# Substitutions in a minibinder against a bacterial DUF86 domain-containing protein

Target, a bacterial DUF86 domain-containing protein: MPRDDRLTLELMLDTANRLRGLARQVGRRAFDEDDVARLASLHLIQRLGEGASRLSADFRAAHPEFPWAEMIGMRNRIVHGYDDLDPDVVWRVAAEDVEPVIAGLERSLAQRPAD

Starting binder: MKKRRVFILTREKDGIEAKVIVVKEGDKIVEIKIEFEYKGKVYVYEREGDKVTLSPKNDPNYKDVLFFLADFFLEGLELYN

Here is the predicted structure of the unmutated complex.
């Protein structure tokens, strides 16, 4: 795995853990009524998609278990207009969809010895 | 009542200085307050349990203020890891 991919995966894991942590700290009810928490979640989701785009094409092709198209697509929608995103979709990503991404990132980083 | 820990941070972004106060009980954030001045007005965001307030309300600068608050909010969460 190229050094740049490893750094990107580490930053993505950190971002994904923060997104999950944010959802767990604020809960669904506060998330629906707190524009600050929701925008903070959108910032983290955007960073995850940017990481997915920065990973090498070889890495993405070798790891089809990640939802690459969805992650990159979410980043593109956020950049275009975050006001138009369905709050239910944002909550689902932060509270649920991030879990398999975290697990996949942990497995990818664990399978290659750290330098 | 579990032991409360209070964390106070002064944070700056794009020339805007904010005071961020976070209160924890165990590992749970139970309160976060962010205060800063922008374009001559003082903005105060508070979250306590399920209660969220932002003053002043219906402000024409709301979109700009929201972006600053999101960044300061993330910094507040980070202080507890």
């Amino acid at each position: 795995m190229p050094r740049d991919d490893r750094l990107t995966l580490e930053l993505m894991l950190d971002t994904a853990n923060r997104l999950r942590g944010l959802a767990r700290q604020v809960g669904r009810r506060a998330f629906d009524e707190d524009d600050v928490a929701r925008l903070a979640s959108l910032h983290l989701i955007q960073r995850l998609g940017e990481g997915a785009s920065r990973l090498s094409a070889d890495f993405r092709a070798a790891h089809p278990e990640f939802p690459w198209a969805e992650m990159i697509g979410m980043r593109n929608r956020i950049v275009h207009g975050y006001d138009d995103l369905d709050p239910d979709v944002v909550w689902r990503v932060a509270a649920e969809d991030v879990e398999p991404v975290i697990a996949g990132l942990e497995r990818s980083l664990a399978q290659r010895p750290a330098d | 009542m579990k032991k409360r820990r209070v964390f106070i941070l002064t944070r700056e972004k794009d020339g805007i200085e904010a005071k961020v106060i976070v209160v924890k009980e165990g590992d749970k954030i139970v309160e976060i307050k962010i205060e800063f001045e922008y374009k001559g007005k003082v903005y105060v965001y508070e979250r306590e349990g399920d209660k969220v307030t932002l003053s002043p309300k219906n402000d024409p600068n709301y979109k700009d203020v929201l972006f600053f608050l999101a960044d300061f909010f993330l910094e507040g969460l980070e202080l507890y890891n």

All structures and outcomes described here are computational predictions, and none has been confirmed by experiment.

## Trial 1: Arg47Asn, Asp50Gln and Glu78Gln

These three binder substitutions are predicted to hurt binding greatly relative to the starting design, which is the first baseline. In that design, Arg47 on the fourth strand rests against target Val26, while loop residue Asp50 and helix residue Glu78 form salt bridges with target Arg29 and Arg18, respectively. The neutral amides can form neither bridge, and asparagine has less reach than arginine. The variant cannot be placed reliably on the target, and the three effects cannot be separated.

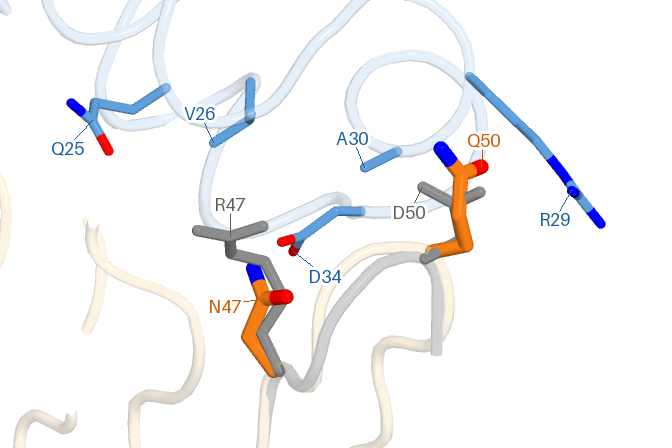
Arg47Asn and Asp50Gln, overlaid on the baseline pose near target Val26, Arg29 and Asp34, with old side chains in gray, new ones in orange and target residues in blue. The close-ups each come from a single predicted structure, whose polar contacts are dashed; the text follows the consensus of the predictions, so the two can differ.

## Trial 2: Lys28Phe, Arg47Tyr and Glu78Arg

This combination is predicted to be highly detrimental relative to the baseline. Phenylalanine cannot supply the hydrogen bond from Lys28, on the third strand, to the backbone of target Gln25. Tyrosine puts a rigid ring where Arg47 meets target Val26, and Arg78 reverses the charge facing target Arg18. No dependable binding mode emerges, so the new contacts are unknown.

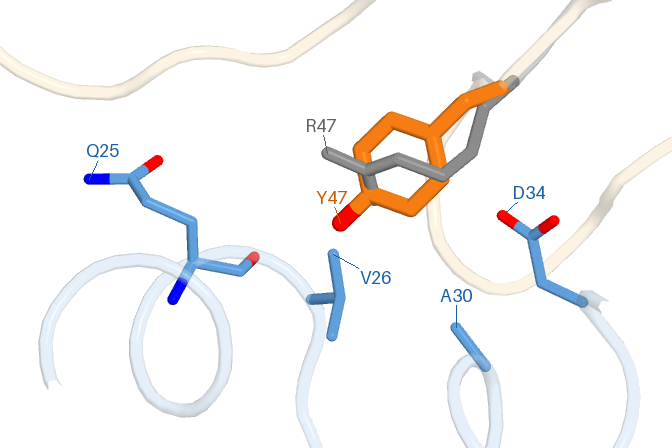
Arg47Tyr, overlaid on the baseline pose beside target Gln25, Val26, Ala30 and Asp34.

## Trial 3: Asp27His and Glu78Asp

Asp27His with Glu78Asp seems to diminish predicted affinity. In its loop, His27 keeps the backbone hydrogen bond to target Gln25. Asp78 still pairs with target Arg18 but, being one methylene shorter, no longer lies against it. The binder's Lys28 also loses its hydrogen bond, and Leu77 loses contact with target Leu22. Preserving a salt bridge is evidently not enough when nearby packing loosens.

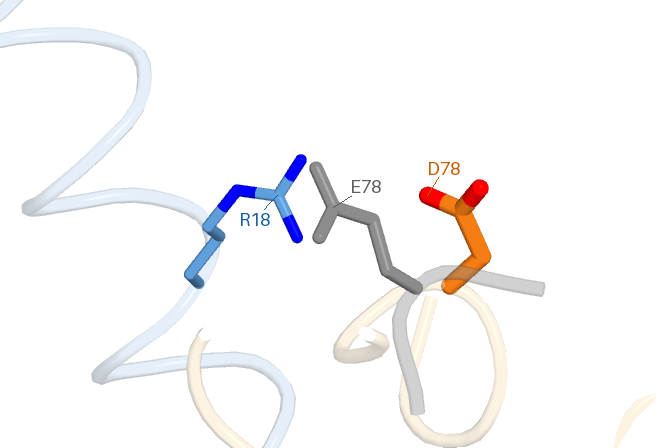
Glu78Asp beside target Arg18.

## Trial 4: Arg47Ser and Ala70Met

The variant carrying Arg47Ser and Ala70Met is expected to associate far less readily than the baseline. Ala70 sits on the binder helix against target Leu39 and Ala40, where methionine may simply not fit. Serine, meanwhile, lacks the long chain with which Arg47 reaches target Val26. Either change could explain why the modelled complex has no well-defined arrangement.

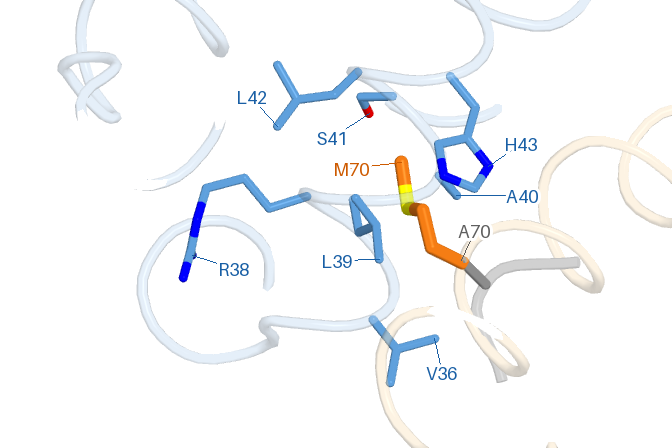
Ala70Met, overlaid on the baseline pose near target Val36, Leu39, Ala40 and His43.

## Trial 5: Ile29Leu and Val52Ala

With Ile29Leu and Val52Ala in place, predicted binding is stronger, and this variant becomes the baseline. Ile29, on the third strand, lies against target Gln25 and hydrogen-bonds to it through the backbone, whereas Leu29 only grazes it in this model. Ala52, on the fifth strand, keeps valine's contact with target Asp34. Elsewhere, binder Lys63 gains a salt bridge to target Asp83 and Lys28 loses its hydrogen bond. A smaller residue at 52 may let the sheet settle closer, but the contacts do not clearly explain the gain.

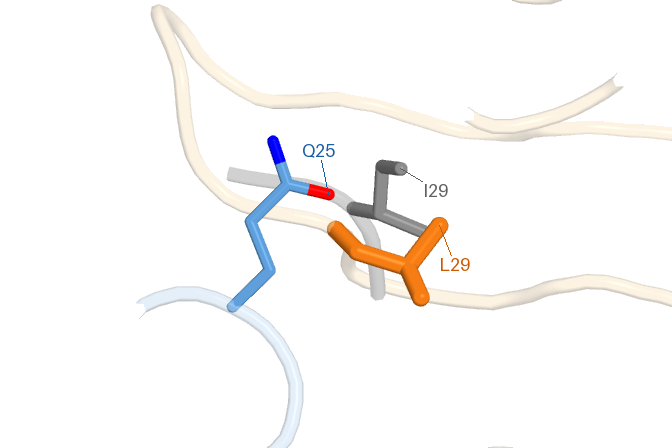
Ile29Leu beside target Gln25.

## Trial 6: Leu74Gln and Leu77Arg

This pair of changes is predicted to hurt binding severely. Both leucines lie on the binder helix, Leu74 against target Ala40 and Leu44, and Leu77 against target Leu22. Burying an amide and a charge on this nonpolar surface would cost them their interactions with water, a plausible reason why the variant finds no convincing position on the target.

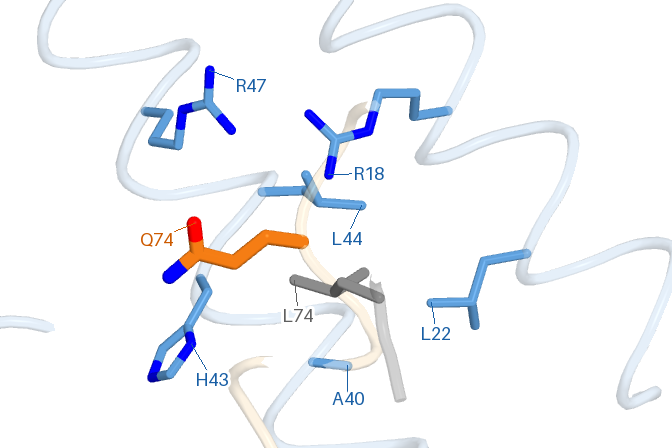
Leu74Gln, overlaid on the baseline pose among target Arg18, Leu22, Ala40, His43 and Leu44.

## Trial 7: Asp27Glu, Ala52Val and Phe73Met

These substitutions are likely, according to the prediction, to be detrimental relative to the baseline. Phe73, on the binder helix, spans target Leu22, Val26, Val36 and Ala37, but Met73 reaches only the last two. The broad ring appears to link two target helices in a way the slimmer side chain does not. Glu27 gives up the backbone hydrogen bond to target Gln25, and binder Leu77 parts from target Leu22. Val52 meets target Asp34 as alanine does.

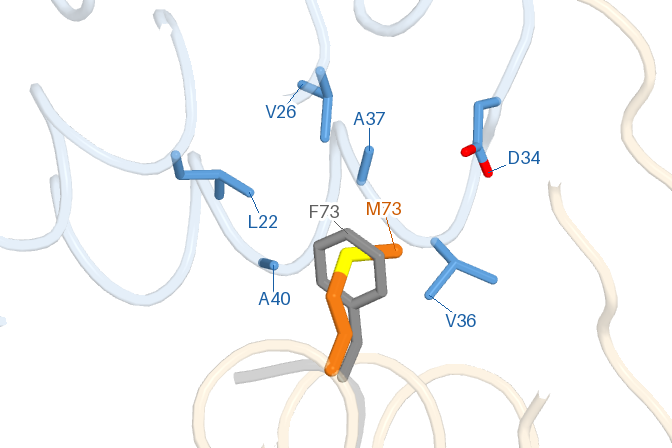
Phe73Met among target Leu22, Val26, Val36, Ala37 and Ala40.

## Trial 8: Lys24Thr, Asp27Gln and Leu69Val

Together, these substitutions seem to lower modelled affinity. Lys24, on the second strand, only brushes target Gln25, and threonine makes no lasting contact. Gln27 loses the backbone hydrogen bond to that glutamine, so aspartate may help hold the loop in a suitable shape. On the helix, Val69 still meets target Val36, although valine is shorter than leucine and generally less favorable in helices.

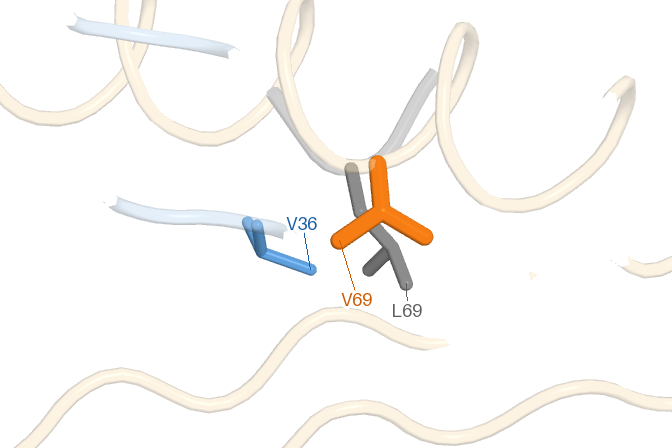
Leu69Val beside target Val36.

## Trial 9: Lys24Met, Glu46Arg and Glu78Lys

The variant with all three substitutions is predicted to associate more readily and becomes the baseline. Met24 is as marginal a partner for target Gln25 as lysine, and position 46, on the fourth strand, has no persistent target contact before or after. Lys78 still lies along target Arg18 but replaces the salt bridge with two neighboring positive charges. These contacts do not account for the improvement, though they show that the bridge is dispensable in this combination.

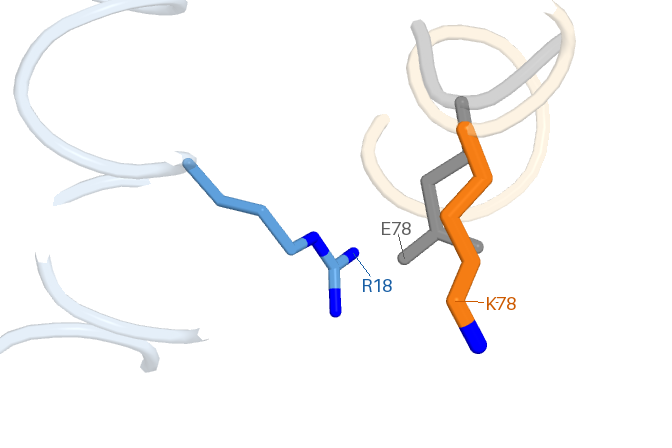
Glu78Lys beside target Arg18.

## Trial 10: Leu69Thr, Leu74Tyr and Lys78Glu

With these substitutions in place, computed binding is much weaker, even though Glu78 restores the salt bridge to target Arg18. Baseline Leu74 contacts target Ala40 and Leu44 and forms a backbone hydrogen bond to Arg18. Tyr74 keeps only Leu44 and turns to target His43, which it touches and hydrogen-bonds. Thr69 stays against target Val36 but brings a hydroxyl to a nonpolar site. Binder Leu29 loses its baseline hydrogen bond and packing with target Gln25, and binder Arg47 leaves target Val26, suggesting a shift across the interface.

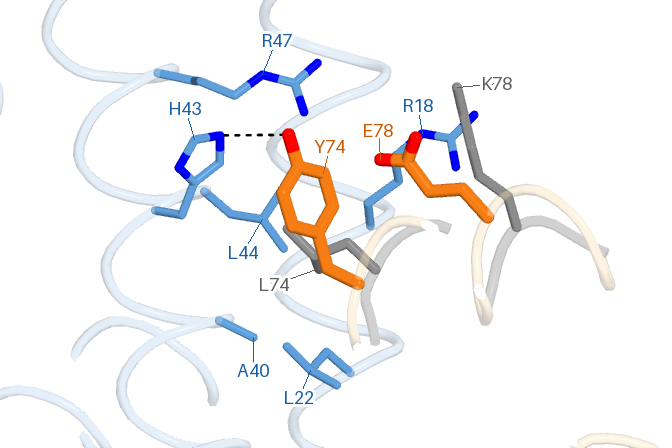
Leu74Tyr and Lys78Glu near target Arg18, Ala40, His43 and Leu44.

## Trial 11: Phe67Val and Leu74Tyr

The Phe67Val and Leu74Tyr changes are predicted to hurt binding greatly. Helix position 67 makes only glancing contact with target Leu39, as either phenylalanine or valine. Tyr74 lies against target Arg18 and Leu44 but again loses Ala40 and the backbone hydrogen bond to Arg18. The ring may be too large for the space that leucine fills.

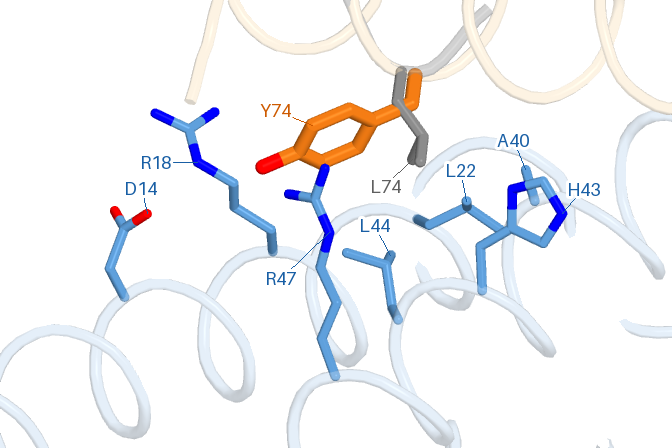
Leu74Tyr among target Arg18, Leu22, Ala40, His43 and Leu44.

## Trial 12: Leu54Ile and Phe67Val

This pair is predicted to be beneficial, and the variant becomes the baseline. Leu54, on the fifth strand, has no consistent target contact, whereas Ile54 reaches target Val36 with a branched side chain well suited to strands. Binder Phe73 also gains contact with target Ala40, and Val67 remains peripheral to target Leu39. Because Phe67Val is tolerated here, Leu74Tyr is the likelier cause of the loss in trial 11.

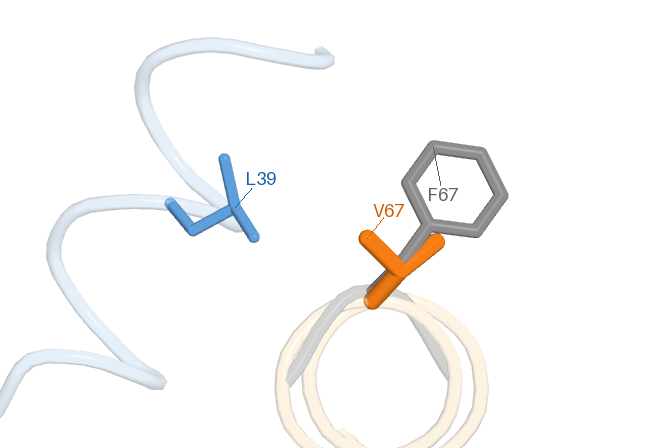
Phe67Val beside target Leu39.

## Trial 13: Tyr45Lys and Leu77Tyr

Tyr45Lys with Leu77Tyr seems to diminish predicted affinity sharply. Tyr45, on the fourth strand, hydrogen-bonds to target Asp34 and covers both Asp34 and Val36. Lysine could pair with the aspartate but lacks the flat ring, and Tyr77 may crowd target Leu22. The variant's placement is too uncertain to tell which matters more.

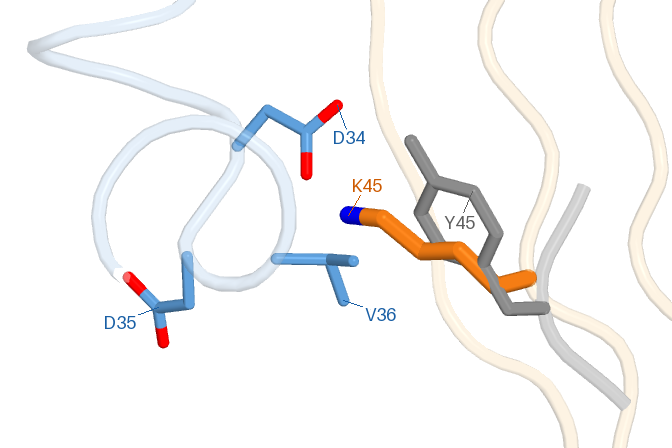
Tyr45Lys, overlaid on the baseline pose near target Asp34, Asp35 and Val36.

## Trial 14: Leu29Tyr and Arg47Glu

This variant is expected to associate much less readily than the baseline. There, binder Arg47 lies against target Val26, hydrogen-bonds to its backbone and forms a salt bridge with target Asp34, which glutamate would repel. The binder instead adopts a different orientation, in which Glu47 pairs with the target's own Arg47 and hydrogen-bonds to target His43. Tyr29 leaves target Gln25 to touch Leu11 and form a backbone hydrogen bond to Arg18. These new contacts do not appear to compensate for the original ones.

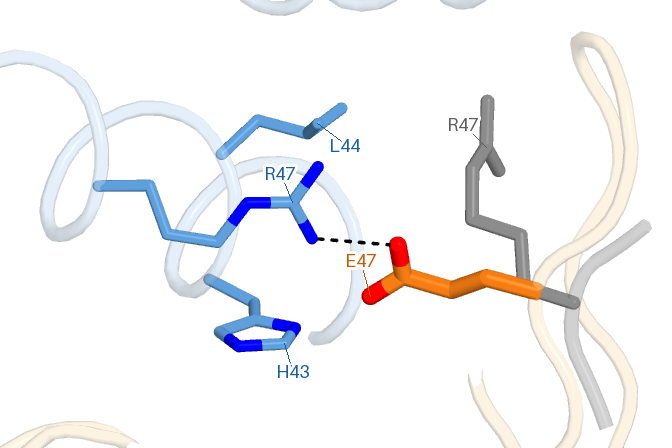
Arg47Glu near target His43, Leu44 and Arg47, with the baseline binder overlaid on the new pose.

## Trial 15: Lys28Arg and Leu66Val

With Lys28Arg and Leu66Val in place, predicted binding is weaker. Either basic residue at 28 only skims target Gln25. Leu66, on the binder helix, covers target Asp35, Val36 and Leu39, but the shorter valine misses Leu39. Binder Val67 picks up that contact, while Ile54 loses target Val36. Looser packing around position 66 is the more plausible explanation.

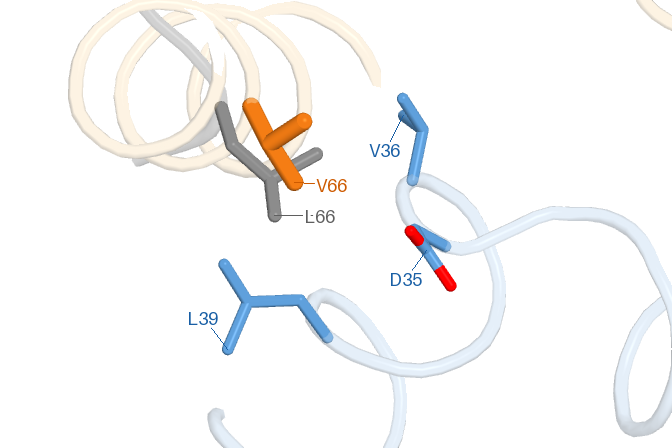
Leu66Val among target Asp35, Val36 and Leu39.

## Trial 16: Phe73Asp and Asn81Trp

These changes are predicted to hurt binding severely. Baseline Phe73 is surrounded by target Leu22, Val36, Ala37 and Ala40, none of which can offset a buried negative charge. The terminal Asn81 is only at the fringe of target Arg18, so Phe73Asp is the stronger suspect, although the model gives no trustworthy complex in which to check.

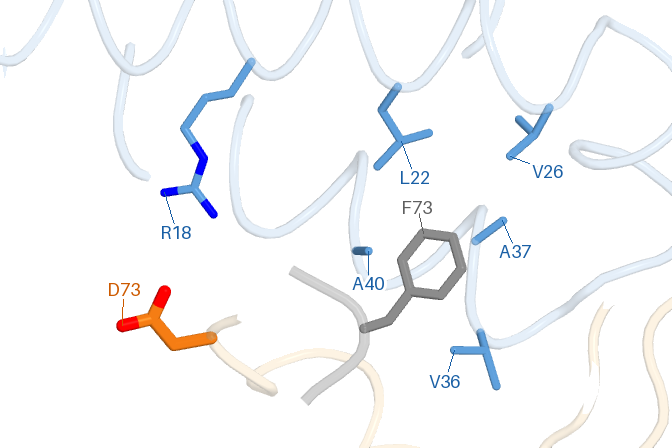
Phe73Asp, overlaid on the baseline pose among target Leu22, Val36, Ala37 and Ala40.

## Trial 17: Arg47Tyr and Leu77Ile

This pair is predicted to be strongly detrimental relative to the baseline. Tyr47 contacts target Val26 and Ala30 but makes neither the hydrogen bond to the Val26 backbone nor the salt bridge with target Asp34. Ile77 still meets target Leu22, while binder Leu74 loses its backbone hydrogen bond to target Arg18. Nonpolar contact alone seems a poor replacement for these polar links.

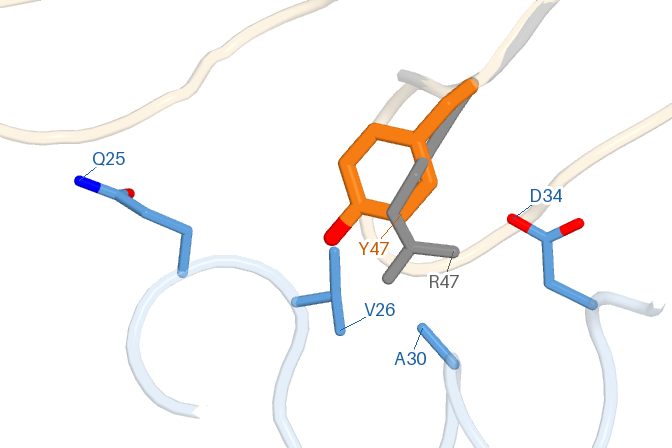
Arg47Tyr beside target Gln25, Val26, Ala30 and Asp34.

## Final design and target preferences

The best design is that of trial 12, which carries Lys24Met, Ile29Leu, Glu46Arg, Val52Ala, Leu54Ile, Phe67Val and Glu78Lys. Its interface is modelled with confidence, and its predicted binding is much stronger than that of the starting design.

Final binder: MKKRRVFILTREKDGIEAKVIVVMEGDKLVEIKIEFEYKGKVYVYRREGDKATISPKNDPNYKDVLVFLADFFLEGLKLYN

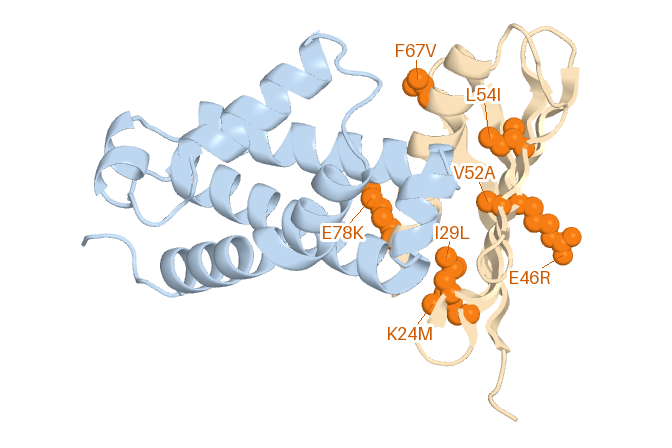
The final complex, with the target in pale blue, the binder in pale orange and side chains that differ from the start as orange spheres.

Every trial combines substitutions, so preferences at single positions are inferences. On the binder helix, the predictions favor a closely fitted nonpolar face: leucines at 66, 69, 74 and 77, a small alanine at 70 and phenylalanine at 73. Together these cover target Leu22, Val36, Ala37, Leu39, Ala40 and Leu44. At the margins, binder Tyr62 and Asp71 hydrogen-bond to target Asp35 and His43.

On the sheet, the predictions favor Tyr45 and Arg47, which combine packing with polar bonds to target Asp34, along with a small residue at 52 and isoleucine at 54. Binder Asp27 and Leu29 hold target Gln25 through backbone hydrogen bonds. Positions 24, 46 and 67 tolerate change, and position 78 need not be acidic despite facing target Arg18.

The predictions argue against adding charge or polarity to the nonpolar helix face, shortening its leucines, enlarging positions 70, 74 or 77, and replacing Asp27 or Phe73. They also argue against replacing binder Arg47, since every variant lacking it is predicted to bind far more weakly than its baseline.